A minibinder for a Robiginitalea flavodoxin domain

The surface covered by the starting binder had two chemical characters. One side was a helical stretch rich in tryptophan and leucine, and beside it lay an arginine, an exposed valine and a few lysines. This surface belonged to a flavodoxin domain-containing protein from Robiginitalea, and the binder was a helical miniprotein of 92 residues. Every structure and binding outcome described here came from computational prediction, not from measurement.

Target sequence: MKAAILYSGNYGSTCQYAEWLGEATGLPVFDVRKDPPEPWNYDILILGSSVRVGKPTISKWVKKNWTQLNGRPLLLFSVSGTAPEDPDLLLWMKRGLGEEIFSQMEYVPLRGRMVVSELPWWSRILLKGLARAIKDPEESKRMTEGFDFMDRESLEPIVCWFEKQTRPEQARKRVRVPEMA

Starting binder: DDFEEAFEVFKKMFEDFNKNGSMSSKEILEFFDKAEEDTNSEFIKLAKEAFLEFRDDDDDNEIDIKSIGSLIDFALYIGEKALEKLDARRNQ

Backbone model:
């Protein structure tokens, strides 16, 4: 059984999560923008995506390659500053991928980071100026100072999902209830 | 100057969002068209190019920005792309 992690992201948060996941699972990690392997080479795929302008950045690549992806166990994780429980995340995934494609994926939203000093100078000026238009003081602070919501433990549902995909079907059917004391 | 004019345009975009509560991809395009008429900003011109490339990618997505955080992400993304285009012109 072959599996891989494929990601799309312009900044380090998505890449960092993909690398941490590769360490935890032993899976190879590829950037879909840098000549990735053909998806049909793998039985299971974990896909990682940034969210930019209301869409997952991987969505174009997924749609282009859907004939090779369809019918495989798929997990999508997203990386953004948006809280995982925010319903907008599901709306953006559906708009980027379509309901048919997205419904065939396990989905895990993750939180990223923004390091203001690493942003282009225009972005820093824009954030500083627009902070005055932000009514929520905590949001305004995050915009001017940045934020780091990266959490390696948030990958645990992804690791659990992957382990279930590799678990022998017969072993799962033989779970003894109520052996635990 | 050019960047100061561009900043005022984005500031007005945020003010309109605060009033209306949302901003669609059609409204974004109308905003850039109006801004191009009202300014001679090269940065705004390049920002519009970046938005059109993003929108024309596969389909006419109906982007519907309903949070200030999403609007900030939009402004940062488009600004990043506009700067890349500006830098490319310098290196010609």
């Amino acid at each position: 059984m072959k599996a891989a992690i494929l990601y799309s992201g312009n900044y380090g948060s998505t890449c960092q999560y993909a690398e941490w996941l590769g360490e935890a699972t032993g899976l190879p990690v590829f950037d879909v923008r840098k000549d990735p392997p053909e998806p049909w080479n793998y039985d299971i795929l974990i896909l990682g995506s940034s969210v930019r302008v209301g869409k997952p950045t991987i969505s174009k690549w997924v749609k282009k390659n859907w004939t090779q992806l369809n019918g495989r166990p798929l997990l999508l994780f997203s990386v953004s500053g948006t809280a995982p429980e925010d319903p907008d995340l599901l709306l953006w995934m559906k708009r980027g991928l379509g309901e048919e494609i997205f419904s065939q994926m396990e989905y895990v939203p993750l939180r990223g980071r923004m390091v203001v000093s690493e942003l282009p100078w225009w972005s820093r000026i824009l954030l500083k100026g627009l902070a005055r238009a932000i009514k929520d003081p905590e949001e305004s602070k995050r915009m001017t100072e940045g934020f780091d919501f990266m959490d390696r433990e948030s990958l645990e549902p992804i690791v659990c999902w992957f382990e279930k995909q590799t678990r022998p079907e017969q072993a799962r059917k033989r779970v003894r209830v109520p052996e635990m004391a | 100057d050019d960047f100061e004019e561009a900043f005022e345009v984005f500031k007005k975009m945020f003010e309109d969002f605060n009033k209306n509560g949302s901003m669609s991809s059609k409204e974004i395009l109308e905003f850039f068209d109006k801004a191009e008429e009202d300014t001679n900003s090269e940065f705004i011109k390049l920002a519009k190019e970046a938005f059109l490339e993003f929108r024309d990618d596969d389909d006419d997505n109906e982007i519907d920005i309903k949070s200030i955080g999403s609007l900030i992400d939009f402004a940062l993304y488009i600004g990043e792309k506009a700067l890349e285009k500006l830098d490319a012109r310098r290196n010609q």

At the outset, the binder's first helix lay along the target's Trp121, Trp122, Leu126 and Leu130. Its fourth helix reached the target's Arg52, Val53, Leu127 and Met143, while two of its aspartates paired with the target's Lys60 and Lys63. Each new design was made from the best one so far, the working design, and compared with it. Mutations always refer to the binder.

The first design modeled was D58L/D73S/F74Y, and it appeared to impair binding. The binder's Asp73, in the fourth helix, had formed a salt bridge with the target's Arg52 and a hydrogen bond to the backbone of Val53. Serine kept neither, which was the likeliest cost. Binder position 58 made no lasting contact either way, and Tyr74 met the target's Val53 as phenylalanine had.

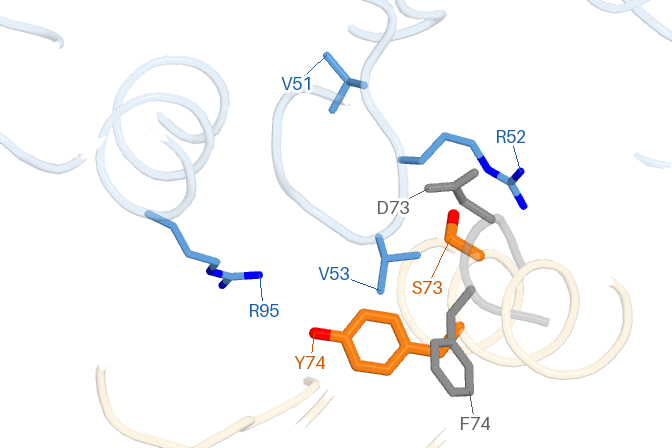
D73S and F74Y near the target's Arg52 and Val53, with old side chains in gray, new ones in orange and target residues in blue. Throughout, dashed lines are the polar contacts of just the one model drawn; only those that persist from model to model count as bonds in the text.

For F7R/L76K/L83N, the prediction amounted to a neutral change. Three hydrophobic binder residues lost their contacts around the target's Trp122, but the binder adopted a different pose, with its Asn83 hydrogen bonding to the backbone of the target's Ala133. The tie therefore said little about polar residues in the original arrangement, and the starting design was kept.

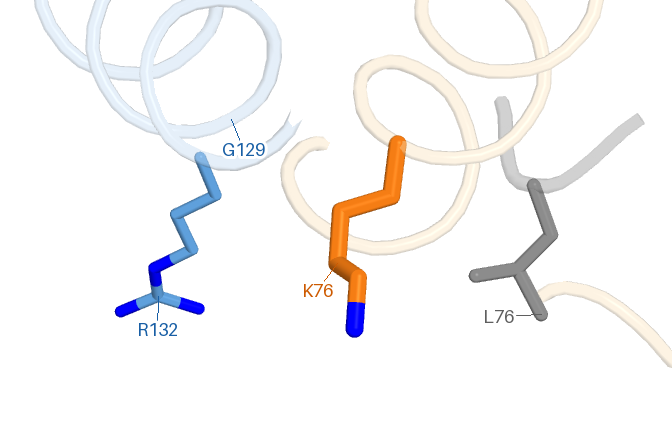
L76K with the target's Gly129 and Arg132, the old binder laid onto the new pose.

Upon F7I/I63R/I72V, the complex was predicted to form more readily. In the binder's first helix, Ile7 touched the target's Trp122 and Ile125, where phenylalanine had touched Trp122, Leu126 and Gly129. The binder's Val72 kept the target's Met143 but let go of Ile134, and its loop residue Arg63 lay against the target's Arg95 despite their like charges. No single mutation could take the credit, and all three entered the working design.

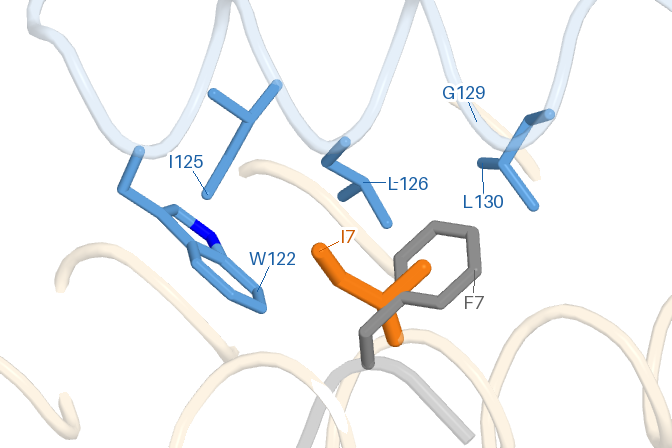
F7I with the target's Trp122, Ile125, Leu126 and Gly129.

D58N/D73N/E80L gave what was likely a far poorer binder than the working design. There, the binder's Asp58 had paired with the target's Lys55, and its Asp73 and Glu80 with Arg52. These salt bridges all vanished, and Asn73 also lost the hydrogen bond to the target's backbone. Asn58 still hydrogen bonded to the lysine and Leu80 found the target's Trp122, but neutral contacts apparently could not replace the charge pairs.

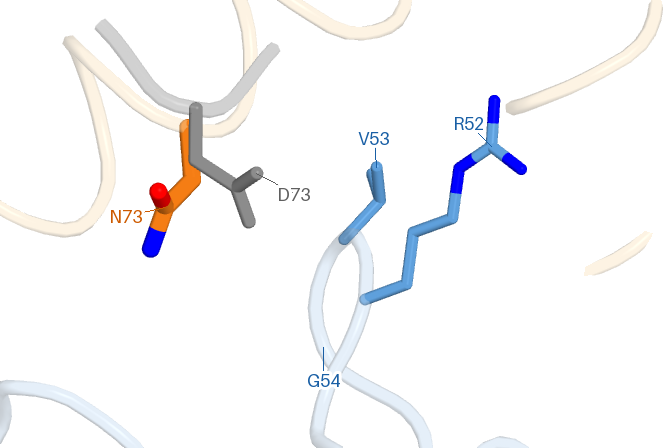
D73N with the target's Arg52, Val53 and Gly54.

The predicted effect of F3I/A6W/D73K on binding was strongly negative. No reliable placement of the binder emerged, so there were no new contacts to read. A lysine facing the target's Arg52 could have been repelled, and a tryptophan could have crowded the spot where the binder's small Ala6 had met the target's Trp122. Both remained guesses.

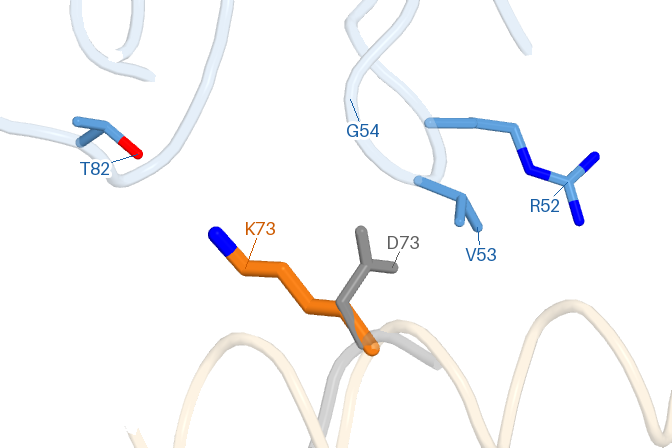
D73K with the target's Arg52, Val53, Gly54 and Thr82.

With N18T/F74Y/E80H in place, the modeled target was engaged less well than by the working design. The binder's Asn18, in the first helix, had hydrogen bonded to the target's Ala133 and Lys135, and the shorter threonine held neither. His80 gave up the salt bridge to the target's Arg52. Either loss might have outweighed the closer contact between the binder's Tyr74 and the target's Val53.

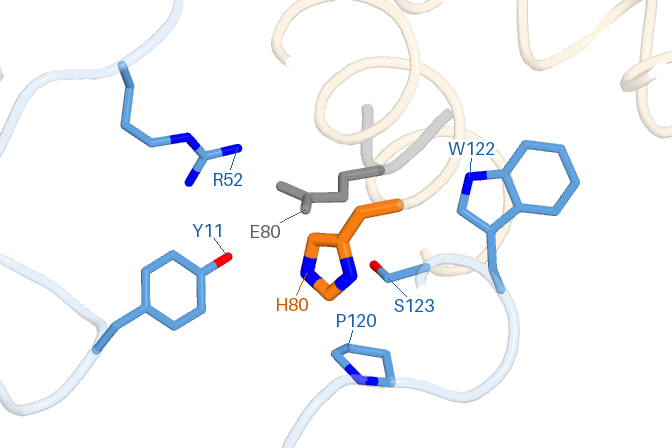
E80H with the target's Arg52, Pro120 and Trp122.

Next came F3M alone, which appeared in the model to weaken binding. Near the start of the binder's first helix, methionine touched the target's Trp121 and Trp122 just as phenylalanine had, so the contacts did not explain the result. Perhaps a flexible chain sat less firmly against the tryptophans.

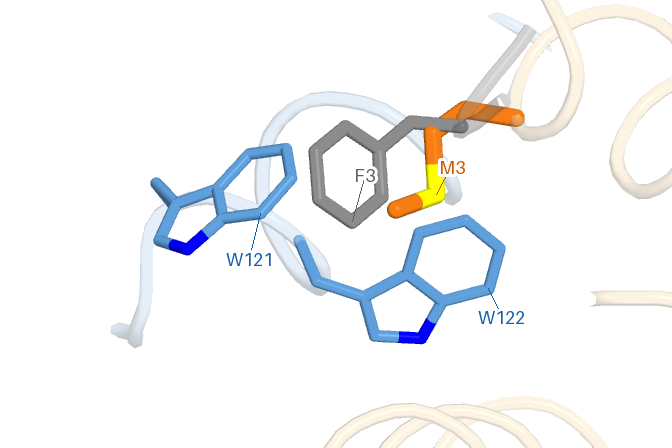
F3M with the target's Trp121 and Trp122.

The computed verdict on S70L/Y77E/E80D was a setback. Yet the fourth helix seemed to gain: Leu70 reached the target's Val53 and Trp92, Glu77 added a salt bridge to Arg52, and Asp80 kept the existing one. Losing the broad ring of the binder's Tyr77, or crowding acids around one arginine, may have cost more than these contacts returned.

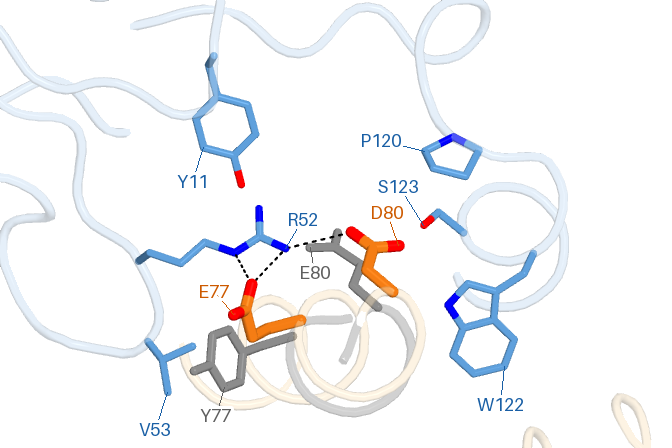
Y77E and E80D with the target's Arg52 and Val53.

Upon F10Y/F43L/G69L, the complex was expected to form less readily. The binder's Phe10 had rested against the target's Trp122 and Leu126, whereas the more polar tyrosine only grazed Leu126 and Leu130. In the third helix, Leu43 no longer reached the target's Trp122. The binder's Leu69 did meet the target's Glu139, but that was probably poor payment for uncovering a hydrophobic patch.

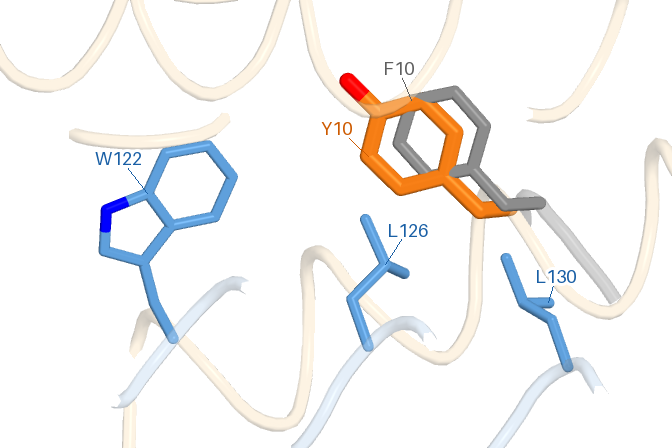
F10Y with the target's Trp122, Leu126 and Leu130.

D73W/A75V/L76E was likely a poorer binder than the working design. The binder's Trp73 abandoned the target's Arg52 and Val53 for Met114 and Met143, and its Val75 settled against Leu126. Glu76 took up a salt bridge with the target's Arg52 and a hydrogen bond to Ser123, but lost Leu127. An acid at this position apparently did not make up for the original aspartate and leucine.

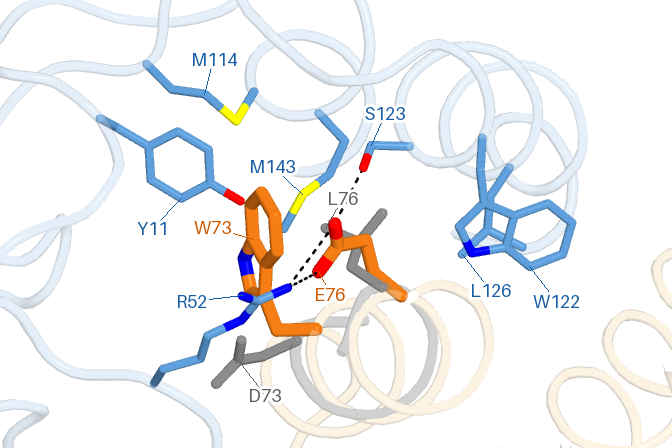
L76E and D73W with the target's Arg52, Met114, Ser123, Leu126 and Met143.

For I7K, the computed effect on binding was negative. The binder's isoleucine had nestled against the target's Trp122 and Ile125, and lysine merely brushed them. This single mutation suggested that, in this pose, the site favored a hydrophobic side chain over a charged one.

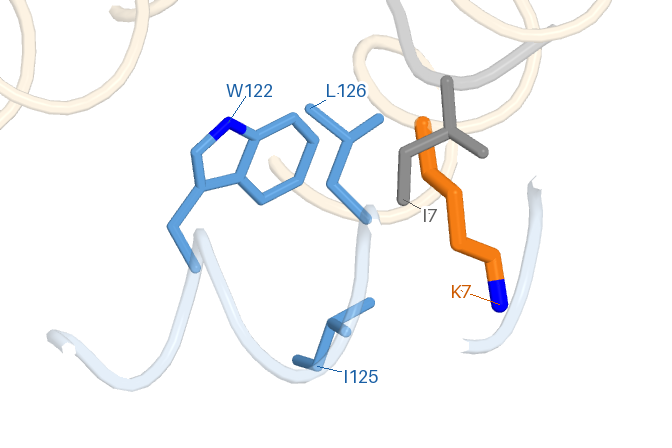
I7K with the target's Trp122, Ile125 and Leu126.

With F14H in place, the target was predicted to be held less well. Histidine, in the binder's first helix, left the target's Leu130 for Ala133 and Ile134, and the nearby binder residue Asn18 lost its hydrogen bond to Ala133. A polar ring was probably a poor partner for this greasy stretch.

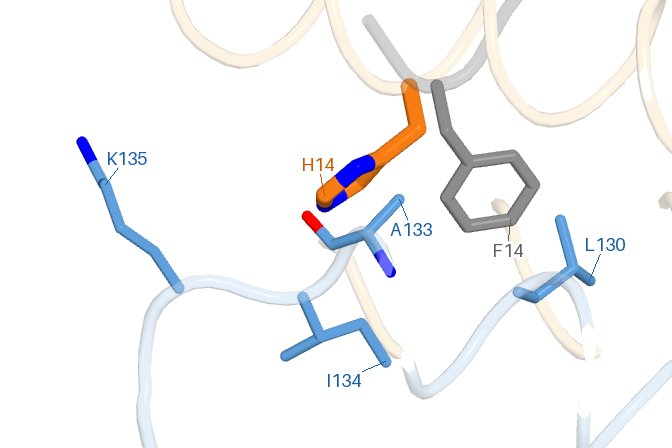
F14H with the target's Leu130, Ala133 and Ile134.

When L76I was modeled, it appeared to leave binding unaffected. Isoleucine kept the target's Leu126 and Leu127 and dropped only Ser123, suggesting that either aliphatic shape could cover those leucines. The working design retained Leu76.

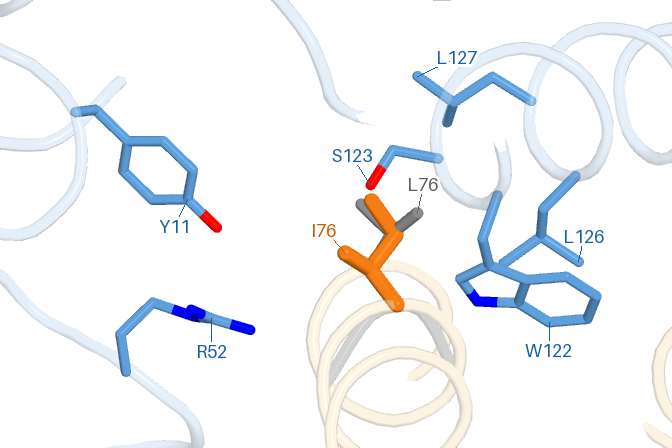
L76I with the target's Ser123, Leu126 and Leu127.

F3M/I68L/F74Y added up to a predicted setback. The binder's Met3 lost the target's Trp122 and barely reached Trp121. Its Leu68 met the target's Ile134 and Glu139 as isoleucine had, and its Tyr74 leaned on Val53. Since F3M had already done harm alone, it was the natural suspect.

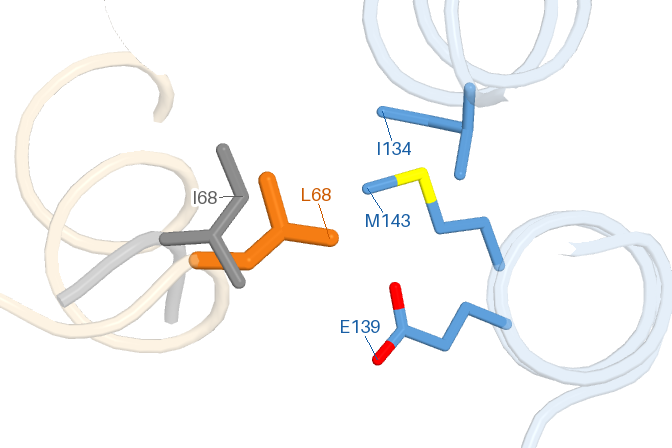
I68L with the target's Ile134, Glu139 and Met143.

Upon Y77W, the modeled complex formed about as readily as before. Tryptophan lay against the target's Arg52 and Val53 just as tyrosine had. Either flat ring seemed able to cover the arginine, and the extra bulk brought no evident benefit, so the binder's Tyr77 stayed.

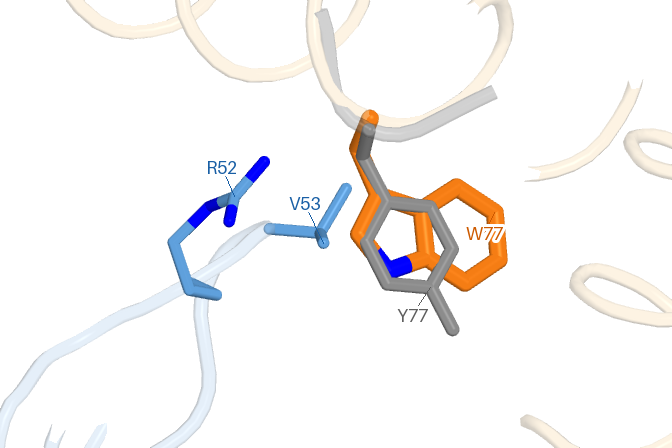
Y77W with the target's Arg52 and Val53.

F14I yielded what was likely a better binder than the working design. Isoleucine kept the target's Leu130, which histidine had lost, and added Ala133, while the binder's Ile7 gained the target's Leu126. A compact hydrophobic side chain may have let the first helix settle more snugly. This mutation was carried forward.

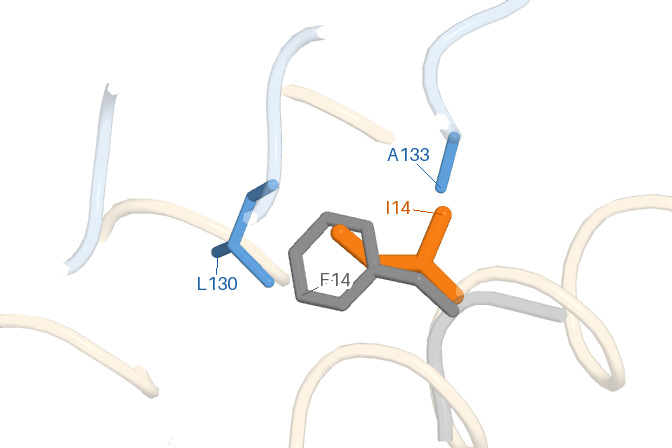
F14I with the target's Leu130 and Ala133.

The predicted effect of F3I/A47L/F54L was positive. The binder's Ile3 gave up the target's Trp121, kept Trp122 and gained Ile125 and Leu126, while its Phe10 shifted from Leu126 to Leu130. In the third helix, Leu54 preserved the contact with the target's Val53, and position 47 stayed clear of the target. The three were kept together, with the credit unassigned. The earlier collapse of a design containing F3I now looked more attributable to its companions.

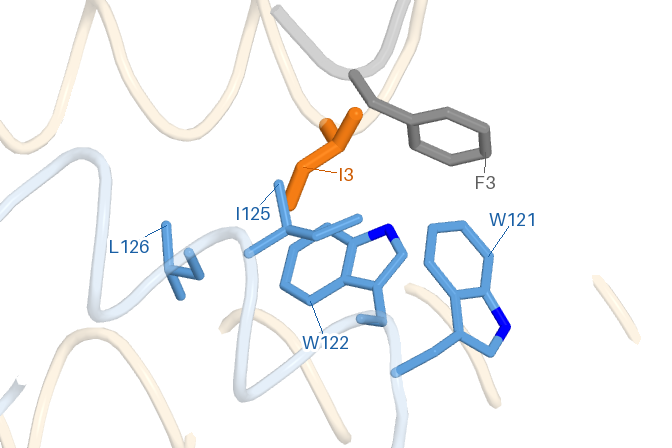
F3I with the target's Trp121, Trp122, Ile125 and Leu126.

With E15S in place, the target was expected to be engaged less well. The binder's Glu15 had only skimmed the target's Ala133, so direct contact explained little. However, the binder's Ile3 lost the target's Ile125 and Leu126. Serine favors helices less than glutamate does and may have unsettled the first helix.

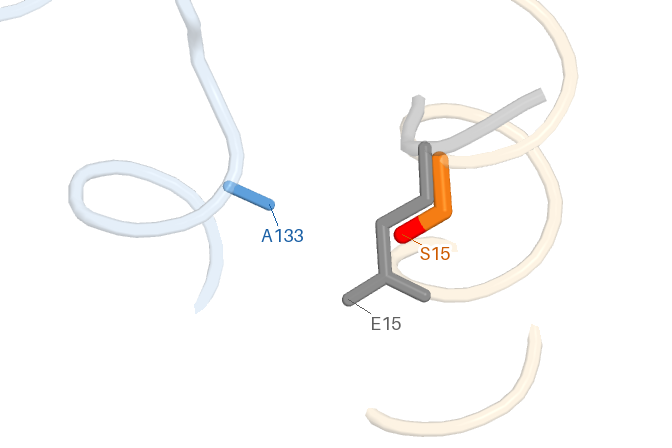
E15S with the target's Ala133.

The best design overall thus carried F3I/F7I/F14I/A47L/F54L/I63R/I72V. It was predicted to bind far better than the starting design, with a confidently modeled interface.

Final binder: DDIEEAIEVFKKMIEDFNKNGSMSSKEILEFFDKAEEDTNSEFIKLLKEAFLELRDDDDDNERDIKSIGSLVDFALYIGEKALEKLDARRNQ

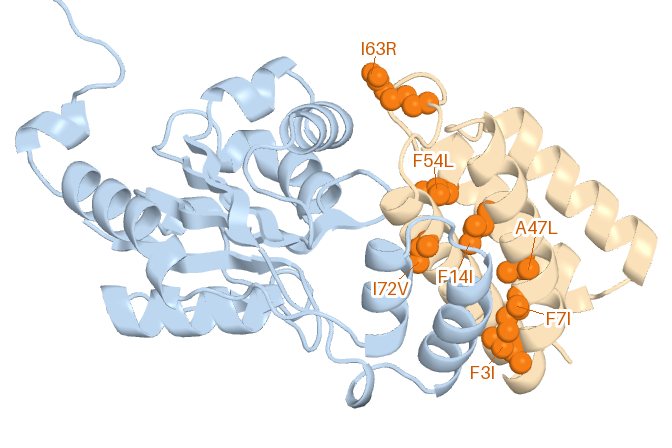
The final complex, with the target in pale blue, the binder in pale orange and side chains that differ from the start as orange spheres.

What the predictions favored, first, was hydrophobic cover for the target's stretch from Trp122 to Ile134. The binder supplied it with isoleucines at 3, 7 and 14, phenylalanines at 10 and 43, a small alanine at 6, and leucine or isoleucine at 76. Of the three isoleucines, only Ile14 showed its benefit in isolation. The binder's Asn18 finished this edge with a hydrogen bond to the target's backbone.

Second, the predictions favored acids facing the target's basic residues: binder Asp73 and Glu80 against Arg52, and binder Asp57, Asp58 and Asp59 against Lys60, Lys55 and Lys63. An aromatic ring at binder position 77 covered the same arginine. Every design that replaced Asp73 or Glu80 fared worse, although each also carried other mutations.

The clearest things to avoid, each tested alone, were methionine at binder position 3, lysine at 7, histidine at 14 and serine at 15. Tyrosine at 74 appeared only in poorer designs, but never by itself. Throughout, added contacts were no guarantee of better predicted binding, which tended to come with close hydrophobic packing and intact charge pairs.